# Mutations in an antibody Fv against a rhodanese-like domain-containing protein

The target was a rhodanese-like domain-containing protein from Lachnoclostridium edouardi: MMAYPTITMAYLDMWLERGENMQVIDLRNRESYMQGHFYGAINIPFEELEERIKELPINKILIFYCSRGSKSMLACNRLSRSGYQVVNVANGFHLYRGKYTATGL

The starting Fv, numbered sequentially along each chain, was: VH: EVQLVESGGGLVQPGGSLRLSCAASGFSISKAVMHWVRQAPGKGLEWVASIRPSHDITSYADSVKGRFTISADTSKNTAYLQMNSLRAEDTAVYYCARDPTRFSPENLNPGYFHYWGQGTLVTVSS VL: DIQMTQSPSSLSASVGDRVTITCRASQSIGNNLAWYQQKPGKAPKLLIYSASTLQSGVPSRFSGSRSGTDFTLTISSLQPEDFATYYCQQYSKSDTFTFGQGTKVEIK

Modelled complex:
Amino acid sequence: MMAYPTITMAYLDMWLERGENMQVIDLRNRESYMQGHFYGAINIPFEELEERIKELPINKILIFYCSRGSKSMLACNRLSRSGYQVVNVANGFHLYRGKYTATGL
Amino acid sequence: EVQLVESGGGLVQPGGSLRLSCAASGFSISKAVMHWVRQAPGKGLEWVASIRPSHDITSYADSVKGRFTISADTSKNTAYLQMNSLRAEDTAVYYCARDPTRFSPENLNPGYFHYWGQGTLVTVSS
Amino acid sequence: DIQMTQSPSSLSASVGDRVTITCRASQSIGNNLAWYQQKPGKAPKLLIYSASTLQSGVPSRFSGSRSGTDFTLTISSLQPEDFATYYCQQYSKSDTFTFGQGTKVEIK
Repeated sequence: MMAYPTITMAYLDMWLERGENMQVIDLRNRESYMQGHFYGAINIPFEELEERIKELPINKILIFYCSRGSKSMLACNRLSRSGYQVVNVANGFHLYRGKYTATGL
Repeated sequence: EVQLVESGGGLVQPGGSLRLSCAASGFSISKAVMHWVRQAPGKGLEWVASIRPSHDITSYADSVKGRFTISADTSKNTAYLQMNSLRAEDTAVYYCARDPTRFSPENLNPGYFHYWGQGTLVTVSS
Repeated sequence: DIQMTQSPSSLSASVGDRVTITCRASQSIGNNLAWYQQKPGKAPKLLIYSASTLQSGVPSRFSGSRSGTDFTLTISSLQPEDFATYYCQQYSKSDTFTFGQGTKVEIK
């Protein structure tokens, strides 16, 4: 298993403010994403990830979150084996209380 | 030791085609992003194309879209650049390059090129 | 597209001189800038990444800095092996990359 960082949602505010060239991936269902997600996250529900893998940016740091953290760890395990630079968000979006929330698409 | 060796350059007429190869050793291209960067004689560096072979994700400079195709064969650990509809302005030394593989807080973004091949010359001339 | 404007296009200098080369990005790129050295007939060599981080094995006389969208490569005391062409390169976007036009450093 390749090593990758695990962070909480709180650290994403700092990385966004530093202008890191990252892509946040929201692994939740579309309804959850539409009701609130981290700013700039794209929605790829976990069960669609394999079919939609070519939508990922070719060479950005990928940050995965889900509701509670288990699916994001599985996504990171898979993609780190392919050489992606990945970051897992522990405990998921439901604990996020920061200011960088968006709704809709 | 990481090594990249380009081959396939040569003389070709305008409108012609060539395929360049980049043979990699010391790492698996299936875990990397591979790039082509070119340099016209006496000119600067220009990025051409990139591929993530594991998922066949590609990107191209506007100057080559529709004419060039980057590809990879992971079983041969080799990346390719198929160049079609060649023009005089495509005359250049073509380098193969690779991103760093490390993740760190100081370097969260890949996309700079630590490893380069020796280059192969493509001349497009009547 | 992000354009990188590099200056000067060439300069003449003597061994021991302090040399300064600049690049300006057409928009914010954060610290996503690299510097390369290239000698005739050779592939480029990475000197600096993340605007100011020296690549392993690069002499400490090389340094990089950033002010907004302006980036500077400095050679504090030029050595004979430093006569070369220098390029900056942005990597702010993961699917496109742009180089400056280059700066040729020549023997005075």

All structures and binding effects here were computed, and none was measured.

## Heavy T101N

Heavy T101, in CDR-H3, only grazed target Q85. At a glance, T101N seemed binding-neutral in the prediction, so the starting design remained the reference. Asparagine brushed target G83 and Q85, probably too lightly to matter.

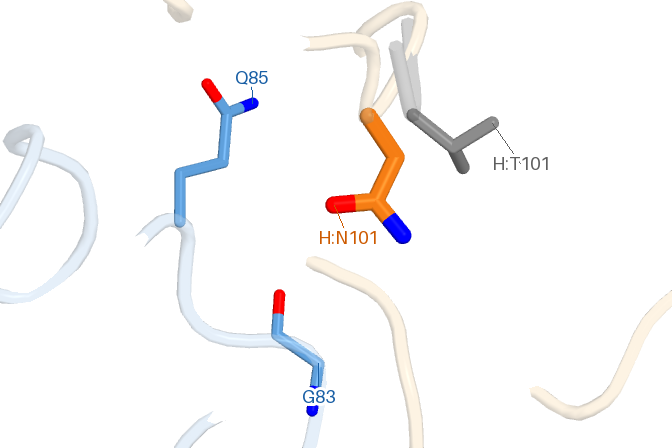
Heavy T101N beside target G83 and Q85, with the old side chain gray, the new one orange and target residues blue. Each close-up shows one of several predicted models, with close polar atoms joined by dashes; the text follows the consensus of the predictions, so the two can differ.

## Heavy S54R and G111L

Heavy S54 in CDR-H2 lightly touched target S82 and Y84, and heavy G111 in CDR-H3 skimmed target N59. The predicted consequence of the pair was much worse binding. The variant could not be placed reliably. Either larger side chain may have crowded the interface, but their effects were not separated.

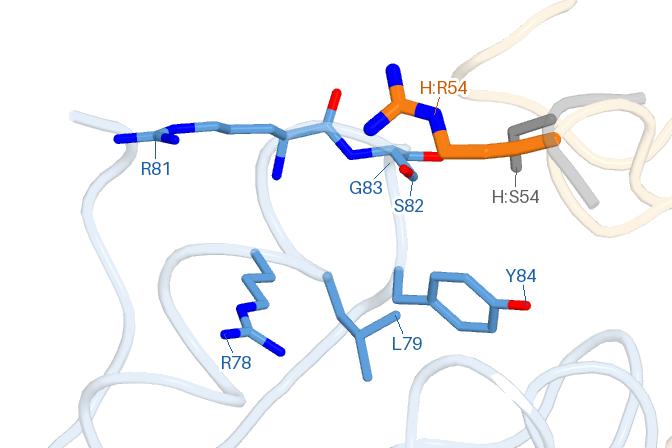
Heavy S54R, overlaid on the reference pose, near target R81, S82, G83 and Y84.

## Heavy D56V

Heavy D56, in CDR-H2, made marginal contact with target K54. On this prediction, D56V would make binding far weaker. No dependable pose emerged. Valine may have cost an attraction to the lysine or strained the loop with its branched side chain.

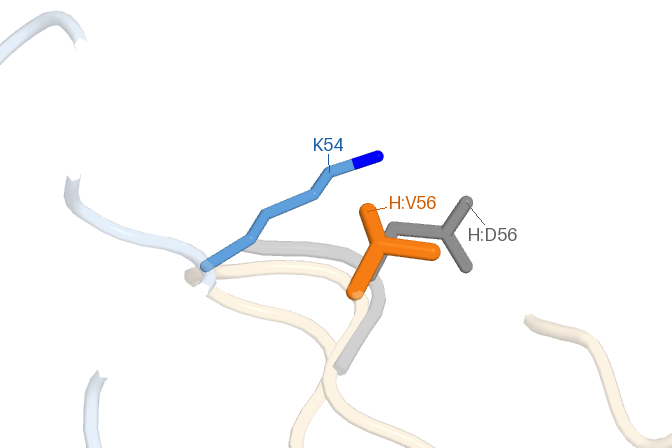
Heavy D56V, overlaid on the reference pose, near target K54.

## Light N32S

Light N32, in CDR-L1, brushed target G19 and N21. Against the reference, N32S was predicted to give a far better binder, and it became the new reference.

Serine lay against target N21 and hydrogen-bonded to it. Light N31 gained a hydrogen bond to the target R18 backbone, and the light Y91 backbone gained one to target N59. Heavy R52 and D99 lost their bonds to the target I58 backbone and N59, respectively. The shorter polar side chain probably let the light chain settle closer to the target loop.

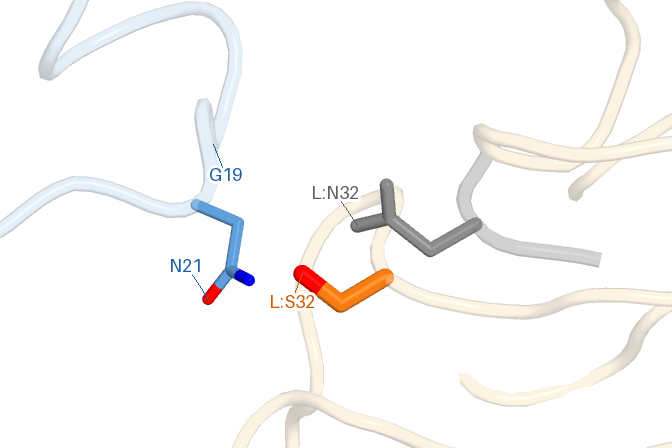
Light N32S beside target G19 and N21.

## Heavy R52L and I57V

In CDR-H2, heavy R52 rested against target Y84, and heavy I57 against target K54 and I58. Examined together, the mutations diminished predicted binding. Leucine reached target I58, G83 and Y84, while valine kept the isoleucine's partners. Heavy S54 gained a hydrogen bond to the target S82 backbone, but those from heavy H55 to target Y84, light S32 to target N21 and light Y91 to target N59 disappeared. The added contact apparently did not repay these losses.

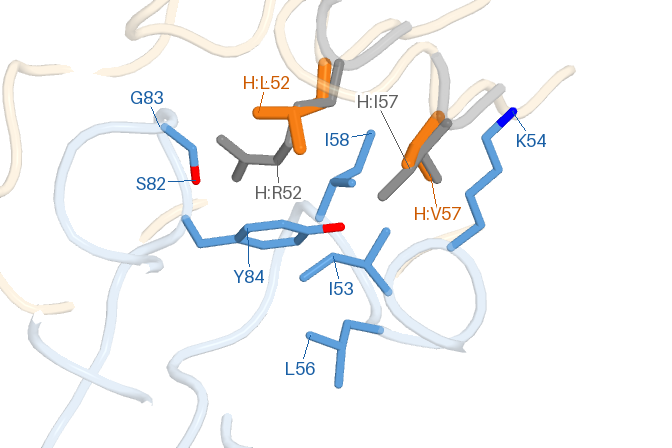
Heavy R52L and I57V among target K54, I58, G83 and Y84.

## Heavy R52L

This variant replaced only heavy R52, the neighbor of target Y84. Predicted binding moved sharply downward. With no trustworthy pose, contacts could not explain why leucine fared worse alone than alongside heavy I57V.

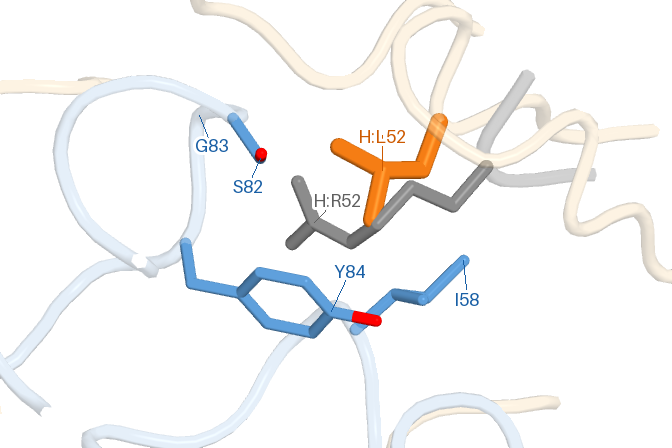
Heavy R52L near target I58, S82, G83 and Y84.

## Heavy S30Y

Heavy S30, in CDR-H1, just reached target S82. In brief, S30Y seemed to hurt predicted binding badly. The variant's placement was uncertain, and the ring may simply have been too large beside this target helix.

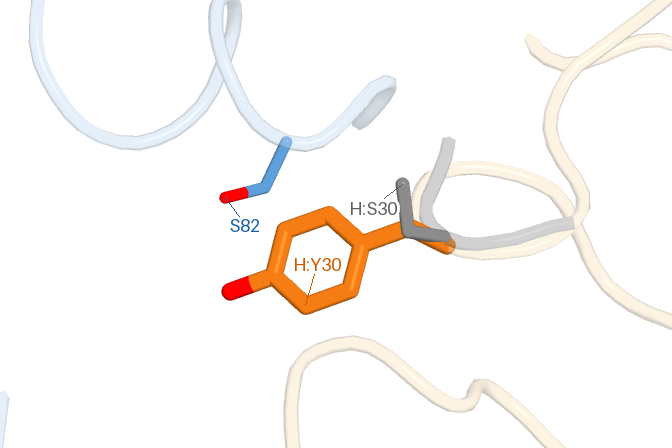
Heavy S30Y, overlaid on the reference pose, near target S82.

## Heavy K31R and L108G

Heavy K31 in CDR-H1 grazed target R81, S82 and G83, while heavy L108 in CDR-H3 sat against target P5 and I61. Binding worsened greatly in the model.

Arginine hydrogen-bonded to the target R81 backbone, and heavy D56 formed a salt bridge with target K54. However, glycine scarcely reached target I61, and light N31 and S32 lost their bonds to target R18 and N21. Removing leucine's hydrophobic bulk was a plausible cause, though neither mutation was tried alone.

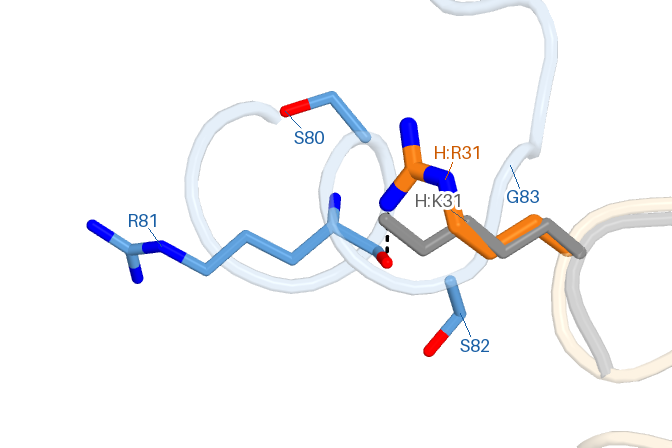
Heavy K31R near target R81, S82 and G83.

## Heavy D99P and P110A

In CDR-H3, heavy D99 skimmed target I58, and heavy P110 lay against target N59, K60, I61 and Q85. On this prediction, the pair would make binding stronger. The variant became the reference, carrying both mutations forward with light N32S.

Heavy P99 had no persistent target contact. Heavy A110 stayed against target K60 and I61, and its backbone hydrogen-bonded to target N21. Heavy F103 gained contact with target V86, and heavy P105 with target P5 and Y11. Alanine has the backbone NH that proline lacks, and the new proline may have shaped the loop, but the credit belonged to the pair.

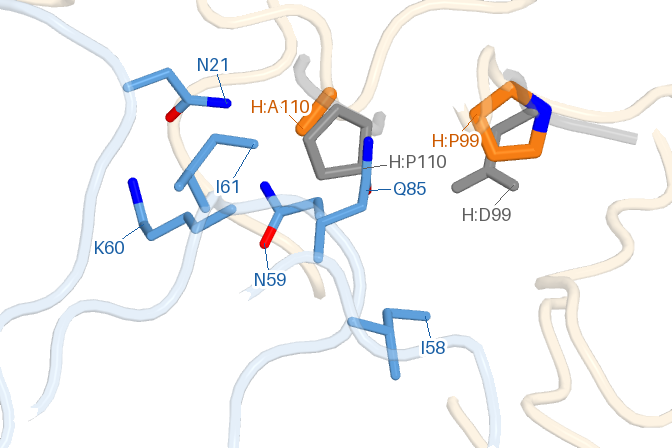
Heavy D99P and P110A near target N21, I58, K60 and I61.

## Heavy N109T

Heavy N109, in CDR-H3, hydrogen-bonded through its backbone to target Q85. Compared with the reference, N109T left a poorer predicted binder. Threonine kept that bond and added a side-chain bond to the same glutamine. Yet heavy P100 lost its backbone bond to target Q85, heavy F103 left target V87, and heavy P105 left target Y11. The branched residue probably shifted the surrounding loop.

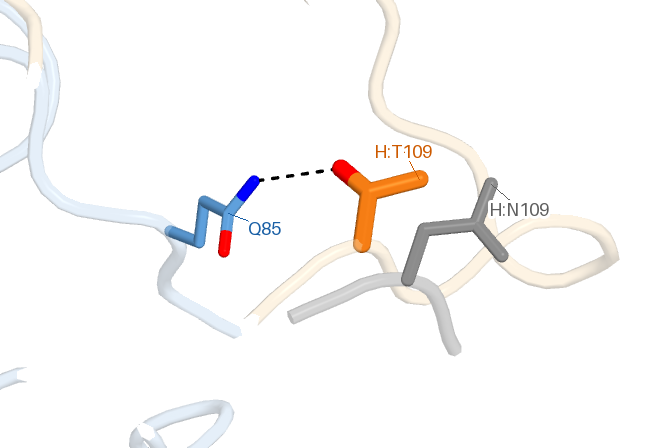
Heavy N109T beside target Q85.

## Heavy I57V and N109T

Heavy I57 contacted target K54 and I58, and the heavy N109 backbone bonded to target Q85. Taken together, these mutations greatly diminished modelled binding.

Valine retained the same partners, and heavy R52 and S54 gained bonds to the target backbone at G83 and S82. Threonine again bonded to target Q85, while heavy P100 and F103 lost the same contacts as before. I57V appeared to deepen the loss here, although it had softened that of R52L. The contacts did not explain this difference.

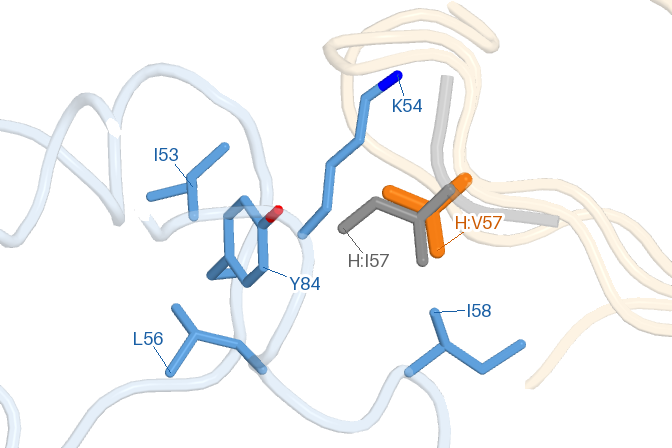
Heavy I57V near target K54 and I58.

## Heavy T101L and L108M

Heavy T101 grazed target Q85, and heavy L108 nestled against target W15, E20 and I61. The predicted direction for binding was downward. Both new residues kept the same partners, and only the contact of heavy P105 with target Y11 vanished. Flexible methionine may have fitted less snugly, but the contacts said little about which mutation was responsible.

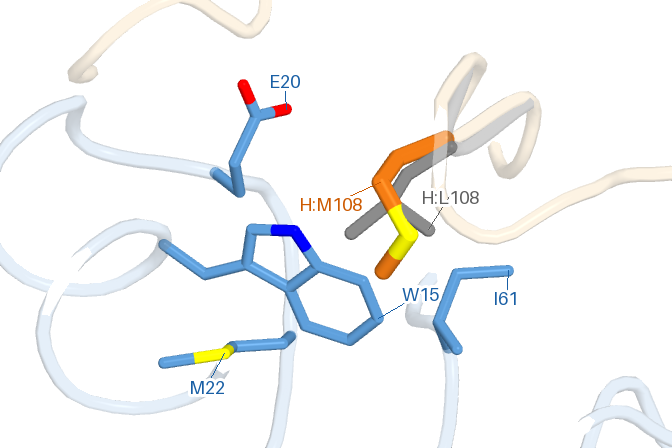
Heavy L108M among target W15, E20 and I61.

## Light F97I

Light F97, in CDR-L3, lay against target N59. F97I seemed to hurt binding in the prediction. Isoleucine hardly reached the asparagine. Despite added CDR-H2 contacts, the heavy P100 and N109 backbones lost their bonds to target Q85, and heavy P105 left target Y11. The aromatic ring may have both covered target N59 and supported the neighboring CDR-H3.

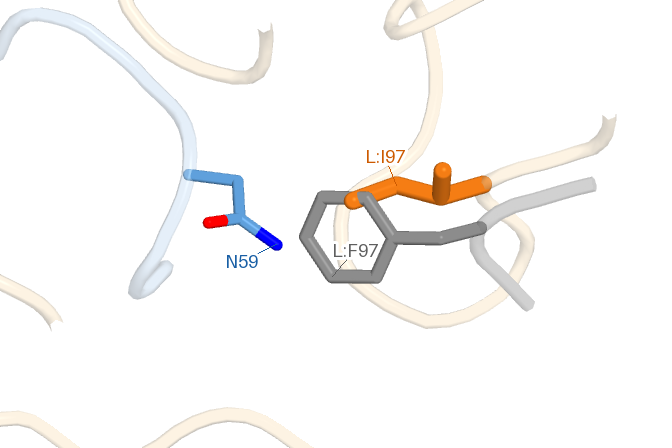
Light F97I beside target N59.

## Heavy P105V

Heavy P105, in CDR-H3, contacted target P5 and Y11, and its backbone hydrogen-bonded to target W15. Predicted binding held about level, and the reference was kept. Valine preserved the bond and leaned on target P5 and W15, suggesting that another compact hydrophobic residue could serve here.

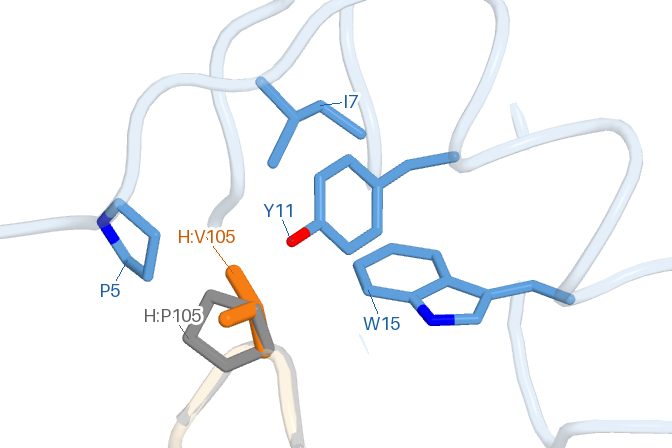
Heavy P105V among target P5, Y11 and W15.

## Heavy F103Y and light S92Q

Heavy F103 covered target P5, I61, Q85, V86 and V87, while the backbone of light S92, in CDR-L3, bonded to target K60. On this prediction, the pair would make binding little different, so the reference stood.

Tyrosine stayed against target P5 and Q85, trading the other packing for a hydrogen bond to the target V86 backbone. Heavy P105 lost its bond to target W15. Glutamine kept the bond to target K60, as suited a backbone interaction. Gains and losses may have cancelled.

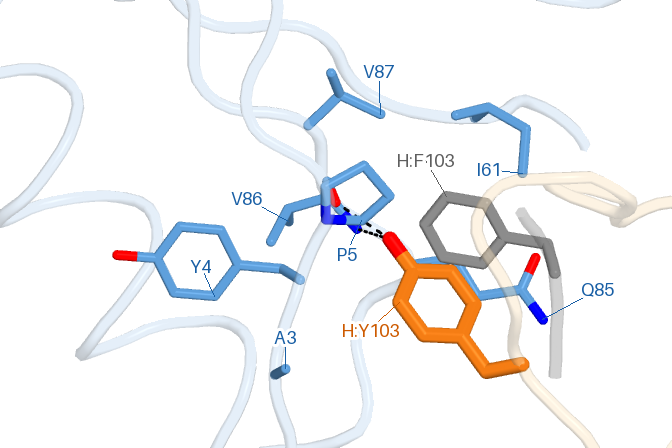
Heavy F103Y near target P5, I61, Q85, V86 and V87.

## Heavy R52L with P99 and A110 present

Heavy R52 still rested against target Y84. Relative to the reference, R52L was predicted to yield a poorer binder. Leucine again reached target I58, G83 and Y84, and heavy H55 again lost its bond to that tyrosine. Heavy P100 also lost its bond to target Q85. Arginine may have helped hold CDR-H2 in position, since every variant with leucine here fell behind.

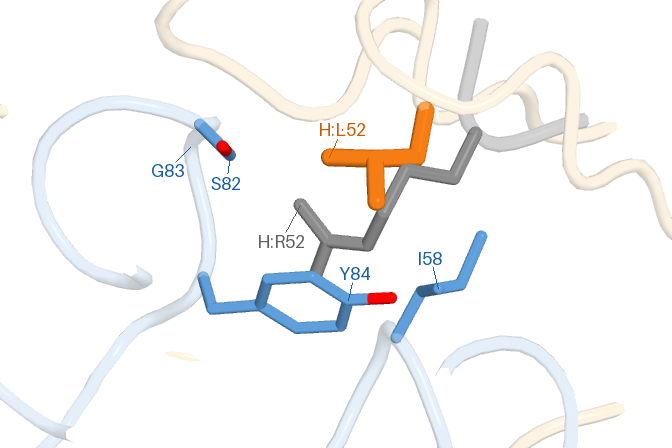
Heavy R52L near target I58, G83 and Y84.

## What the target wanted from a binder

The best design combined light N32S with heavy D99P and P110A. It had a confidently modelled interface and was predicted to bind far better than the start.

Its sequence was: VH: EVQLVESGGGLVQPGGSLRLSCAASGFSISKAVMHWVRQAPGKGLEWVASIRPSHDITSYADSVKGRFTISADTSKNTAYLQMNSLRAEDTAVYYCARPPTRFSPENLNAGYFHYWGQGTLVTVSS VL: DIQMTQSPSSLSASVGDRVTITCRASQSIGNSLAWYQQKPGKAPKLLIYSASTLQSGVPSRFSGSRSGTDFTLTISSLQPEDFATYYCQQYSKSDTFTFGQGTKVEIK

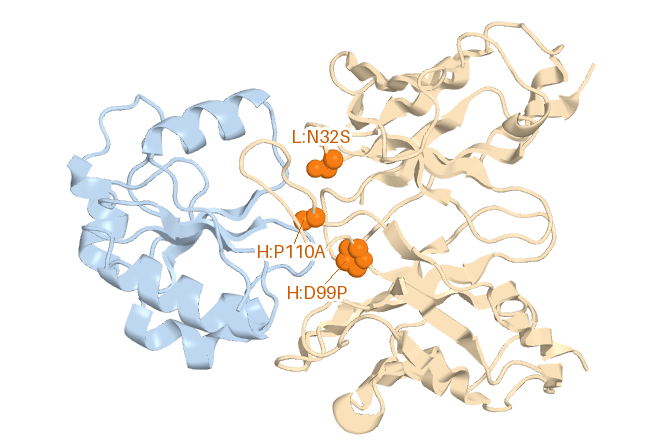
The final complex, with the target pale blue, the binder pale orange and side chains differing from the start as orange spheres.

The predictions favored a hydrophobic CDR-H3 surface spanning target P5, Y11, W15, I61 and V87: an aromatic ring at heavy 103, proline or valine at heavy 105, and leucine at heavy 108. They also favored heavy P99 and A110 together, and retaining heavy N109, whose backbone joined that of heavy P100 in bonding to target Q85.

On the light chain, the models preferred a small polar serine at 32 against target N21 and phenylalanine at 97 against target N59. Light N31, Y91 and S92 supplied further hydrogen bonds. In CDR-H2, heavy R52 and H55 met target Y84, heavy I57 covered target K54 and I58, and heavy D56 was best retained.

The predictions disfavored heavy S30Y, D56V, R52L and N109T, light F97I, and the paired enlargement of heavy S54 and G111. Light contact did not mean a position was free to change, and a new hydrogen bond was no guarantee of better predicted binding when established contacts were lost.